Swapping side chains on a minibinder for phosphoribosylglycinamide formyltransferase 1

The target is phosphoribosylglycinamide formyltransferase 1 from Gammaproteobacteria.

Target sequence: MKKIVVLISGHGMNLQALIDACKSSYINAEIVGVFSNKSDAFGLQRAKSAGIFTALFCVATTPTTSTWIAILVMK

Starting binder: MKVNLYAYKDENGDVIVVAIADDADDIENIAQKIAIAQALFDPFAEVSAEDGEITLDLDGEDYEVFRNDDGSYYAEIEVD

Computed backbone of the complex, before any changes:
């Protein structure tokens, strides 16, 4: 069985379809975590309602390289 | 371990990134790497295209990214 980690930024309609597919065994996979950089993203509520672990993260760039750095704020 | 990434931005600007793996012993590490994949949708990000190839820099490692006809992206990355 495959493990799935999901990142969402908004309403999470595609996430809900994925949750439903895993729950019904239409796909043989388990969603083990859902993450977002937006605390008010409704997709986080969808994951919480399904009993899936959720957390927030921060993403930032450096001024000189435009490199993205992700900082996980799971506290 | 090898992880398959699918990334998509819909018509409303909402992003979803899906990481598929055989196990998730280090879910935090997977989450951090896929969070940077949102850079595929930022015009100032470190996503470069040379000779029709798109690459994504994750912690100093460059991964080839394929763009599908529906506007989604696919990559295979390594996560310790």
């Amino acid at each position: 069985m495959k493990k799935i980690v999901v990142l969402i930024s908004g309403h999470g309609m595609n996430l809900q379809a994925l949750i439903d597919a895993c729950k019904s065994s239409y796909i043989n996979a388990e969603i083990v975590g859902v993450f977002s950089n937006k605390s008010d993203a409704f997709g986080l509520q969808r994951a919480k309602s399904a009993g899936i672990f959720t957390a927030l993260f921060c993403v930032a760039t450096t001024p000189t390289t435009s490199t993205w750095i992700a900082i996980l704020v799971m506290k | 371990m090898k992880v398959n990434l699918y990334a998509y931005k819909d018509e409303n600007g909402d992003v979803i990134v899906v990481a598929i793996a055989d196990d998730a012993d280090d879910i935090e590490n997977i989450a951090q790497k896929i969070a940077i994949a949102q850079a595929l949708f930022d015009p100032f990000a470190e996503v470069s295209a040379e000779d029709g190839e798109i690459t994504l820099d994750l912690d100093g490692e460059d991964y080839e990214v394929f763009r599908n006809d529906d506007g989604s992206y696919y990559a295979e990355i390594e996560v310790d």

All structures and binding outcomes here are computed estimates, and none has been measured.

Q: How does Val15→Ile + Asp22→Ser + Asp42→Met in the binder change affinity?

A: It probably lowers it sharply, so the starting design remains the incumbent, our best so far. Val15, on the binder's second strand, hydrogen-bonds through its backbone to target Ser9. Loop residue Asp22 forms a salt bridge with target Lys2, while Asp42, on the first helix, has no steady partner. Serine cannot keep that charge pair, but the variant has no reliable pose to show which swap matters.

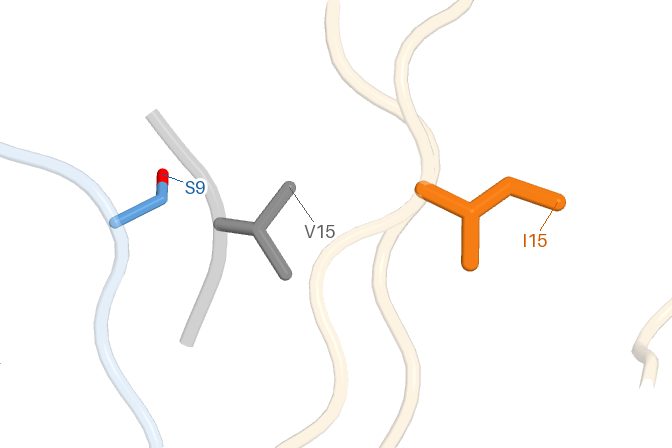
Val15→Ile by target Ser9, overlaid on the earlier pose, with the old side chain gray, the new orange and target residues blue. Throughout, dashed lines are the polar contacts of just the one model drawn; only those that persist from model to model count as bonds in the text.

Q: Is the Ile30→Val variant a stronger binder?

A: No, it is predicted to be far weaker, with no dependable placement. The binder's helical Ile30 rests against target Val5. Valine is one carbon smaller and may fill that hydrophobic space too loosely.

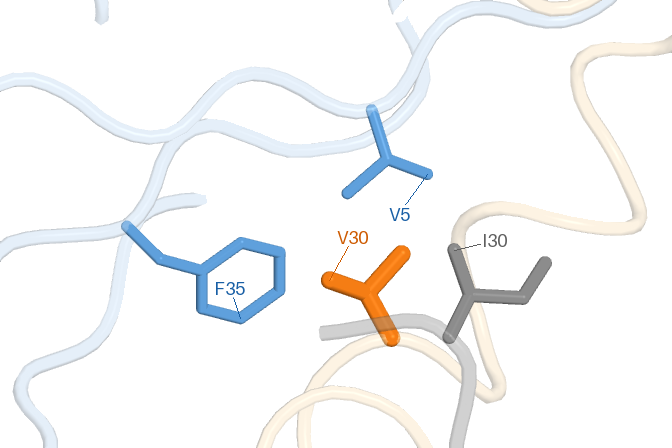
Ile30→Val near target Val5 and Phe35, overlaid on the earlier pose.

Q: Compared with the incumbent, does Val15→Thr improve binding?

A: No, predicted binding falls steeply and the pose becomes uncertain. Threonine could offer the same backbone bonds to target Ser9, so the contacts don't explain this. Its added polarity may be unwelcome.

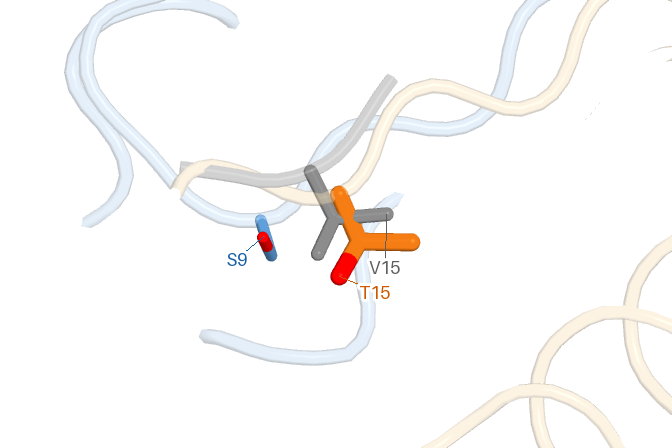
Val15→Thr beside target Ser9.

Q: Does Ala35→Val push affinity up or down?

A: Neither, the prediction suggests, and the incumbent stays. The binder's helical Ala35 touches target Phe57, and valine reaches Leu7 as well. There seems to be room for a larger hydrophobic group, but little reward.

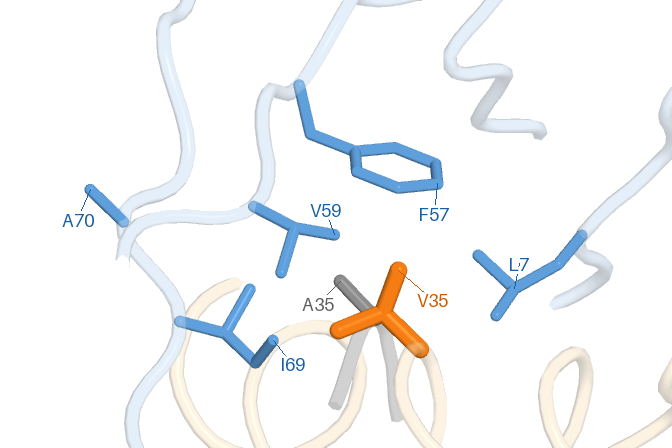
Ala35→Val among target Leu7, Phe57 and their neighbors.

Q: What does Ile16→Val do to affinity?

A: It probably reduces it greatly. On the binder's second strand, Ile16 nestles among target Val6, Ile8, Asn14 and Leu15. The variant finds no convincing pose, perhaps because valine is too small for this largely hydrophobic pocket.

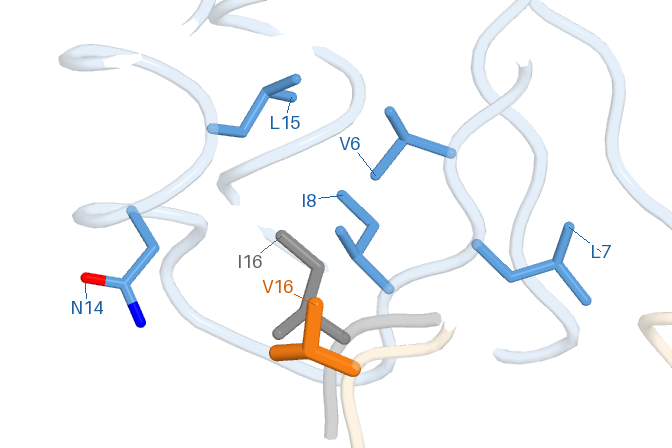
Ile16→Val near target Val6, Ile8, Asn14 and Leu15.

Q: Does Asp23→Tyr make a stronger binder?

A: No, a much weaker one is predicted, without a settled pose. The binder's loop residue Asp23 only grazes target Lys3. Losing a negative charge near that lysine could matter, though so faint a contact hardly explains the drop.

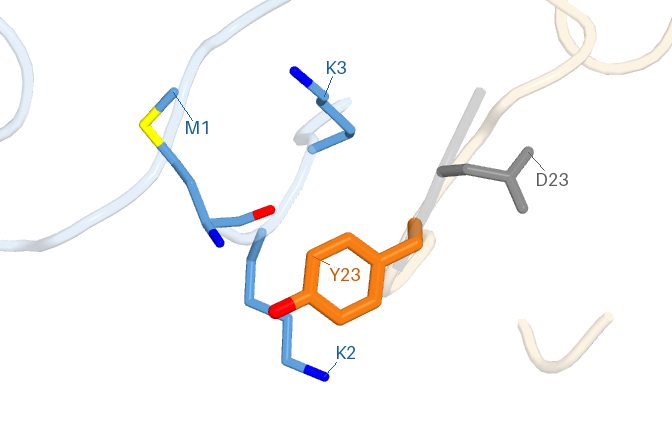
Asp23→Tyr near target Met1, Lys2 and Lys3, overlaid on the earlier pose.

Q: Does Asp22→Ser + Ala24→Ser + Ile34→Leu improve on the incumbent?

A: No, computed binding declines heavily, leaving no trustworthy pose. The swaps remove the charge that pairs with target Lys2, add polarity where the binder's loop meets Lys3, and reshape a helix side chain lying on Val5 and Leu7. Any of these could be responsible.

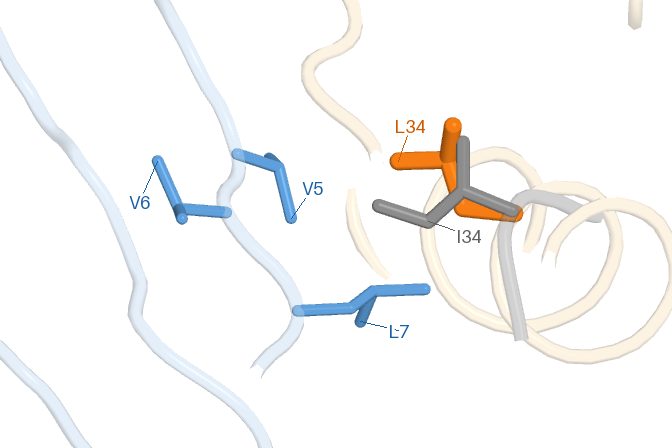
Ile34→Leu beside target Val5, Val6 and Leu7.

Q: Which way does Val17→Ile + Asp23→Leu + Glu28→Leu move affinity?

A: Far down, in the prediction. The binder's Val17 both pairs its backbone with target Leu7 and leans on it, Asp23 brushes Lys3, and helical Glu28 touches Leu72. The variant adds hydrophobic bulk and sheds negative charge, but with its placement unresolved, the effects cannot be separated.

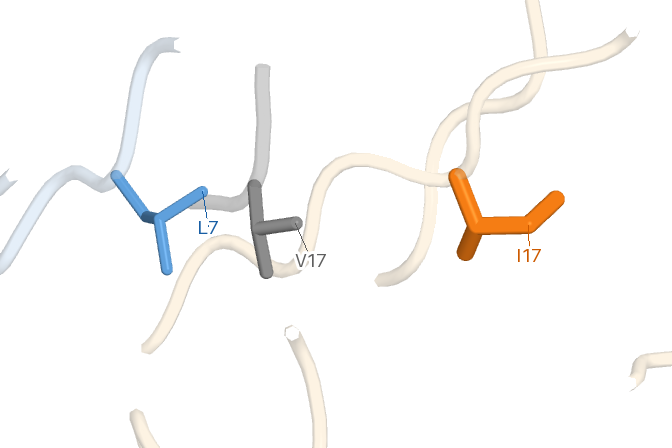
Val17→Ile beside target Leu7, overlaid on the earlier pose.

Q: How does Asp14→Glu + Asp22→Ser + Ile30→Ala affect affinity?

A: It probably weakens it severely, with no credible pose, so the starting design still stands. The binder's strand residue Asp14 sits on target Gly10 and hydrogen-bonds to the His11 backbone, which a longer glutamate might overshoot. The variant also gives up the charge facing Lys2 and shrinks position 30, where even valine fares badly.

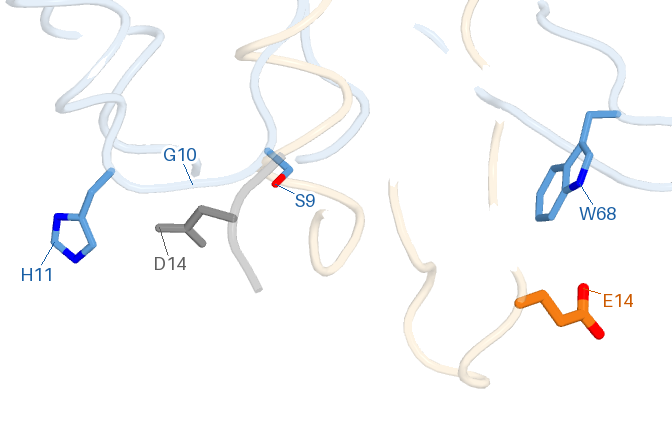
Asp14→Glu near target Gly10 and His11, overlaid on the earlier pose.

Q: Is the Lys33→Met variant a stronger binder?

A: Yes, it is predicted to be stronger and becomes the incumbent. The binder's helical Lys33 has no lasting partner, whereas methionine settles against target Lys3 and Val5. A flexible, uncharged chain plausibly suits this spot better than a positive charge beside another lysine.

The pose also shifts. Binder Ile27 moves from target Val5 and Val32 to Leu72, Glu28 meets Ile69, and Ile30 meets Val32. Binder Val17 stops leaning on Leu7.

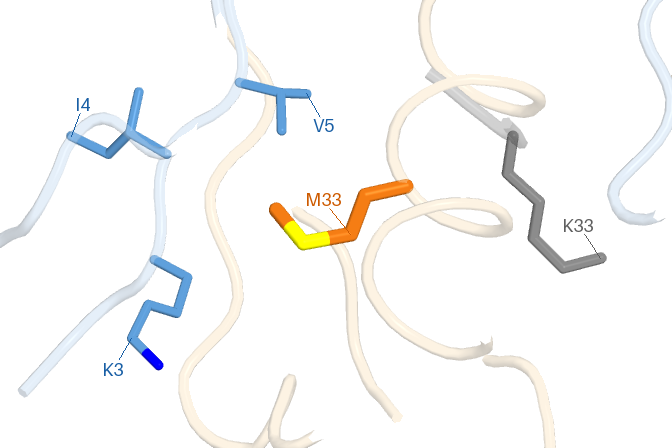
Lys33→Met by target Lys3, Ile4 and Val5, with the old binder overlaid on the new pose.

Q: Against the incumbent, does Val18→Ala + Glu28→Gln + Asp42→Glu improve binding?

A: No, predicted binding is on a par, and the swaps are dropped. On the binder's strand, Ala18 largely gives up valine's hold on target Val6 and Leu18. Gln28 only skims Thr65 and Ile69, while Glu42 keeps the contact with Val59 that Asp42 makes in this pose. A new salt bridge from binder Asp25 to target Lys3 may offset the looser packing.

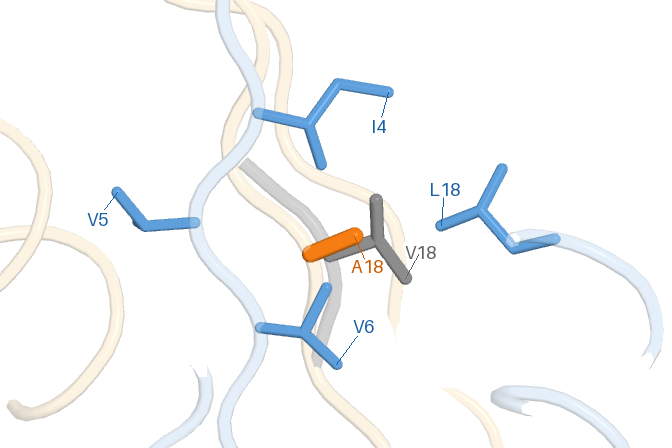
Val18→Ala near target Ile4, Val5, Val6 and Leu18.

Q: Does Ile16→Leu + Ile27→Lys + Gln32→His send affinity up or down?

A: Neither, by the computed estimate, so the incumbent holds. Leu16 keeps isoleucine's pocket partners. On the binder's helix, Lys27 retains target Leu72 but loses Val73, and His32 touches Thr65 as glutamine does. Binder Asp59 gains a hydrogen bond to Thr65 while packing elsewhere fades, possibly an even trade.

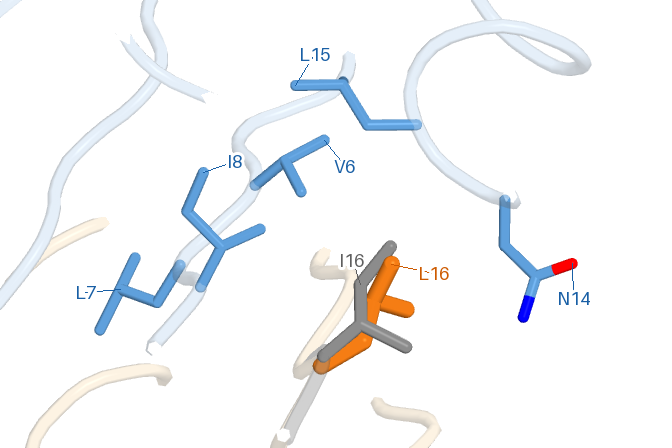
Ile16→Leu among target Val6, Ile8, Asn14 and Leu15.

Q: How does Gln38→Arg change affinity?

A: It probably leaves it unchanged, and glutamine stays. The binder's helical Gln38 lies against target Leu7, Phe57 and Pro63 and hydrogen-bonds to Trp68. Arginine keeps Leu7 and Phe57 but bonds instead to the backbone of Cys58 and Thr61. Nearby helix contacts lapse, which may cancel any benefit.

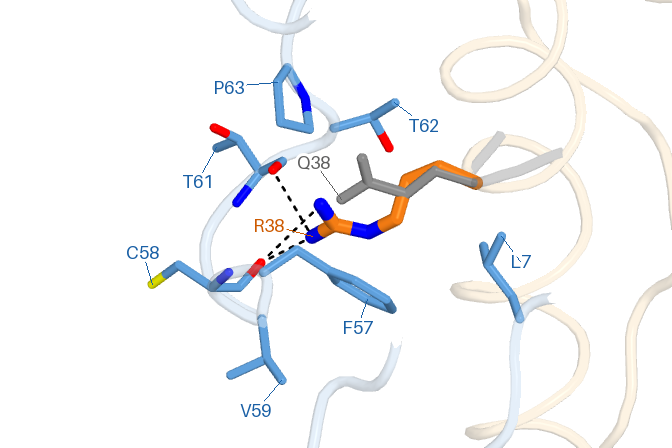
Gln38→Arg near target Leu7, Phe57, Cys58, Thr61 and Pro63.

Q: Does the Val18→Ile variant bind more strongly?

A: No, it is expected to bind about as well and is set aside. Both binder side chains touch target Val6 and Leu18, so the extra carbon appears to add little.

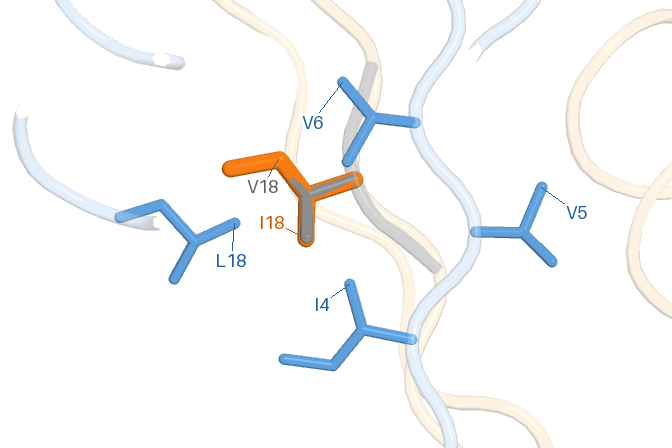
Val18→Ile beside target Val6 and Leu18.

Q: Does Ile27→Leu + Glu28→Lys + Met33→Val bind better than the incumbent?

A: No, predicted binding declines, and the incumbent stays. The pose shifts, with binder Leu27 facing target Lys3, Ile4 and Val5, away from Ile27's partners Leu72 and Val73. Lys28 loses Ile69, and Val33 merely brushes Leu7. Giving up methionine's reach is a plausible cause, though it is not isolated here.

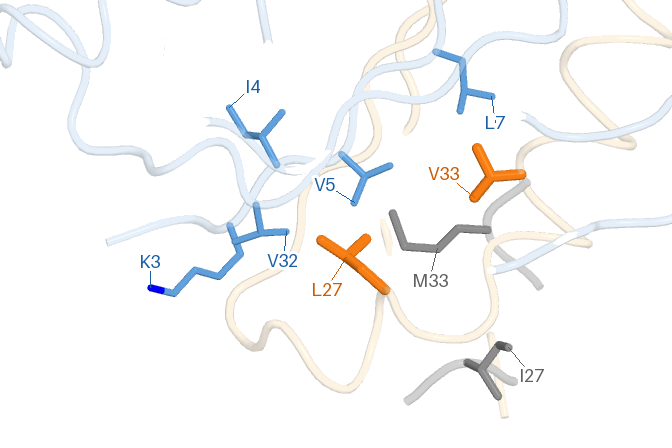
Ile27→Leu + Met33→Val near target Lys3, Val5 and Leu7, with the old binder overlaid on the new pose.

Q: Does Val15→Ile + Ile16→Met + Asp42→Met push affinity up or down?

A: Up, in the prediction, making this the incumbent. Binder Ile15 preserves the backbone bonds to target Ser9, Met16 keeps Val6, Asn14 and Leu15 but releases Ile8, and Met42 trades Val59 for Pro63. Binder Tyr8 gains packing on Asn14, while Val18 loses Val6 and Leu18, and Gln38 loses Leu7. No swap can claim the gain alone. Ile15 and Met42 also appear in the first step, so that loss may reflect Ser22 or the absence of Met33.

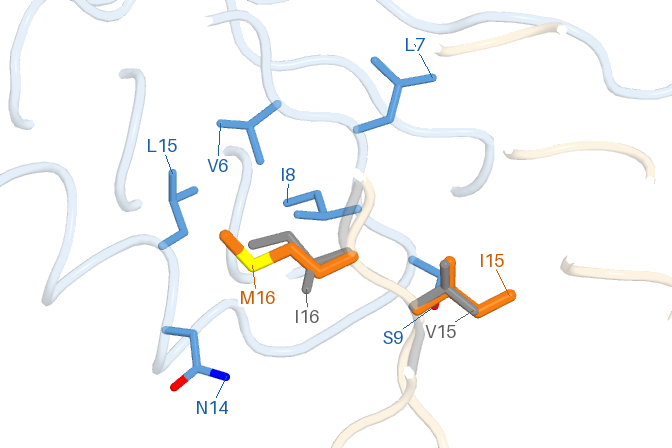
Val15→Ile + Ile16→Met near target Val6, Ser9, Asn14 and Leu15.

The best design carries Val15→Ile + Ile16→Met + Lys33→Met + Asp42→Met. Its interface is confidently modelled, and its predicted binding is far better than the start's.

Final binder: MKVNLYAYKDENGDIMVVAIADDADDIENIAQMIAIAQALFMPFAEVSAEDGEITLDLDGEDYEVFRNDDGSYYAEIEVD

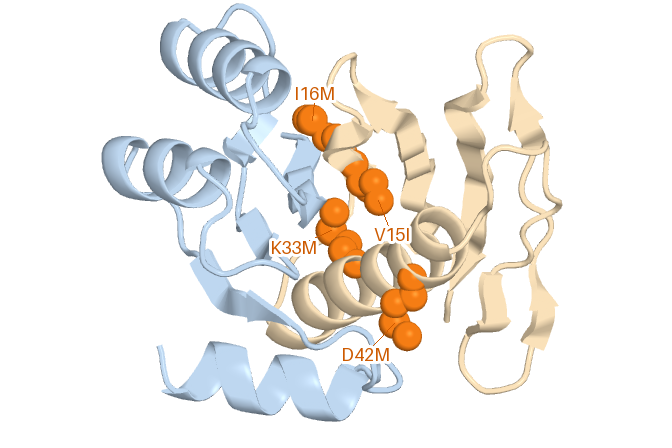
The final complex, with the target pale blue, the binder pale orange and the changed side chains as orange spheres.

The predictions favor a binder strand whose positions 15, 17, 19 and 21 pair backbones with target Ser9, Leu7, Val5 and Lys3. They favor valine or isoleucine at 15 and a hydrophobic chain larger than valine at 16. Aspartates at 14 and 22 suit the target's His11 backbone and Lys2, although neither is tested alone.

On the binder's helix, methionine at 33, against target Lys3 and Val5, is the only isolated improvement. Hydrophobic Ile27, Ile30 and Ile34 cover a surface that includes target Val5, Phe35 and Leu72, while Phe41 meets Leu7 and Phe57, and Met42 meets Pro63. Binder positions 18, 35 and 38 tolerate the substitutions tried.

The predictions argue against threonine at 15, tyrosine at 23 and smaller side chains at 16 or 30, and every combination containing Ser22 also fares badly. Those losses all come from designs lacking Met33, so they may partly reflect a fragile starting interface.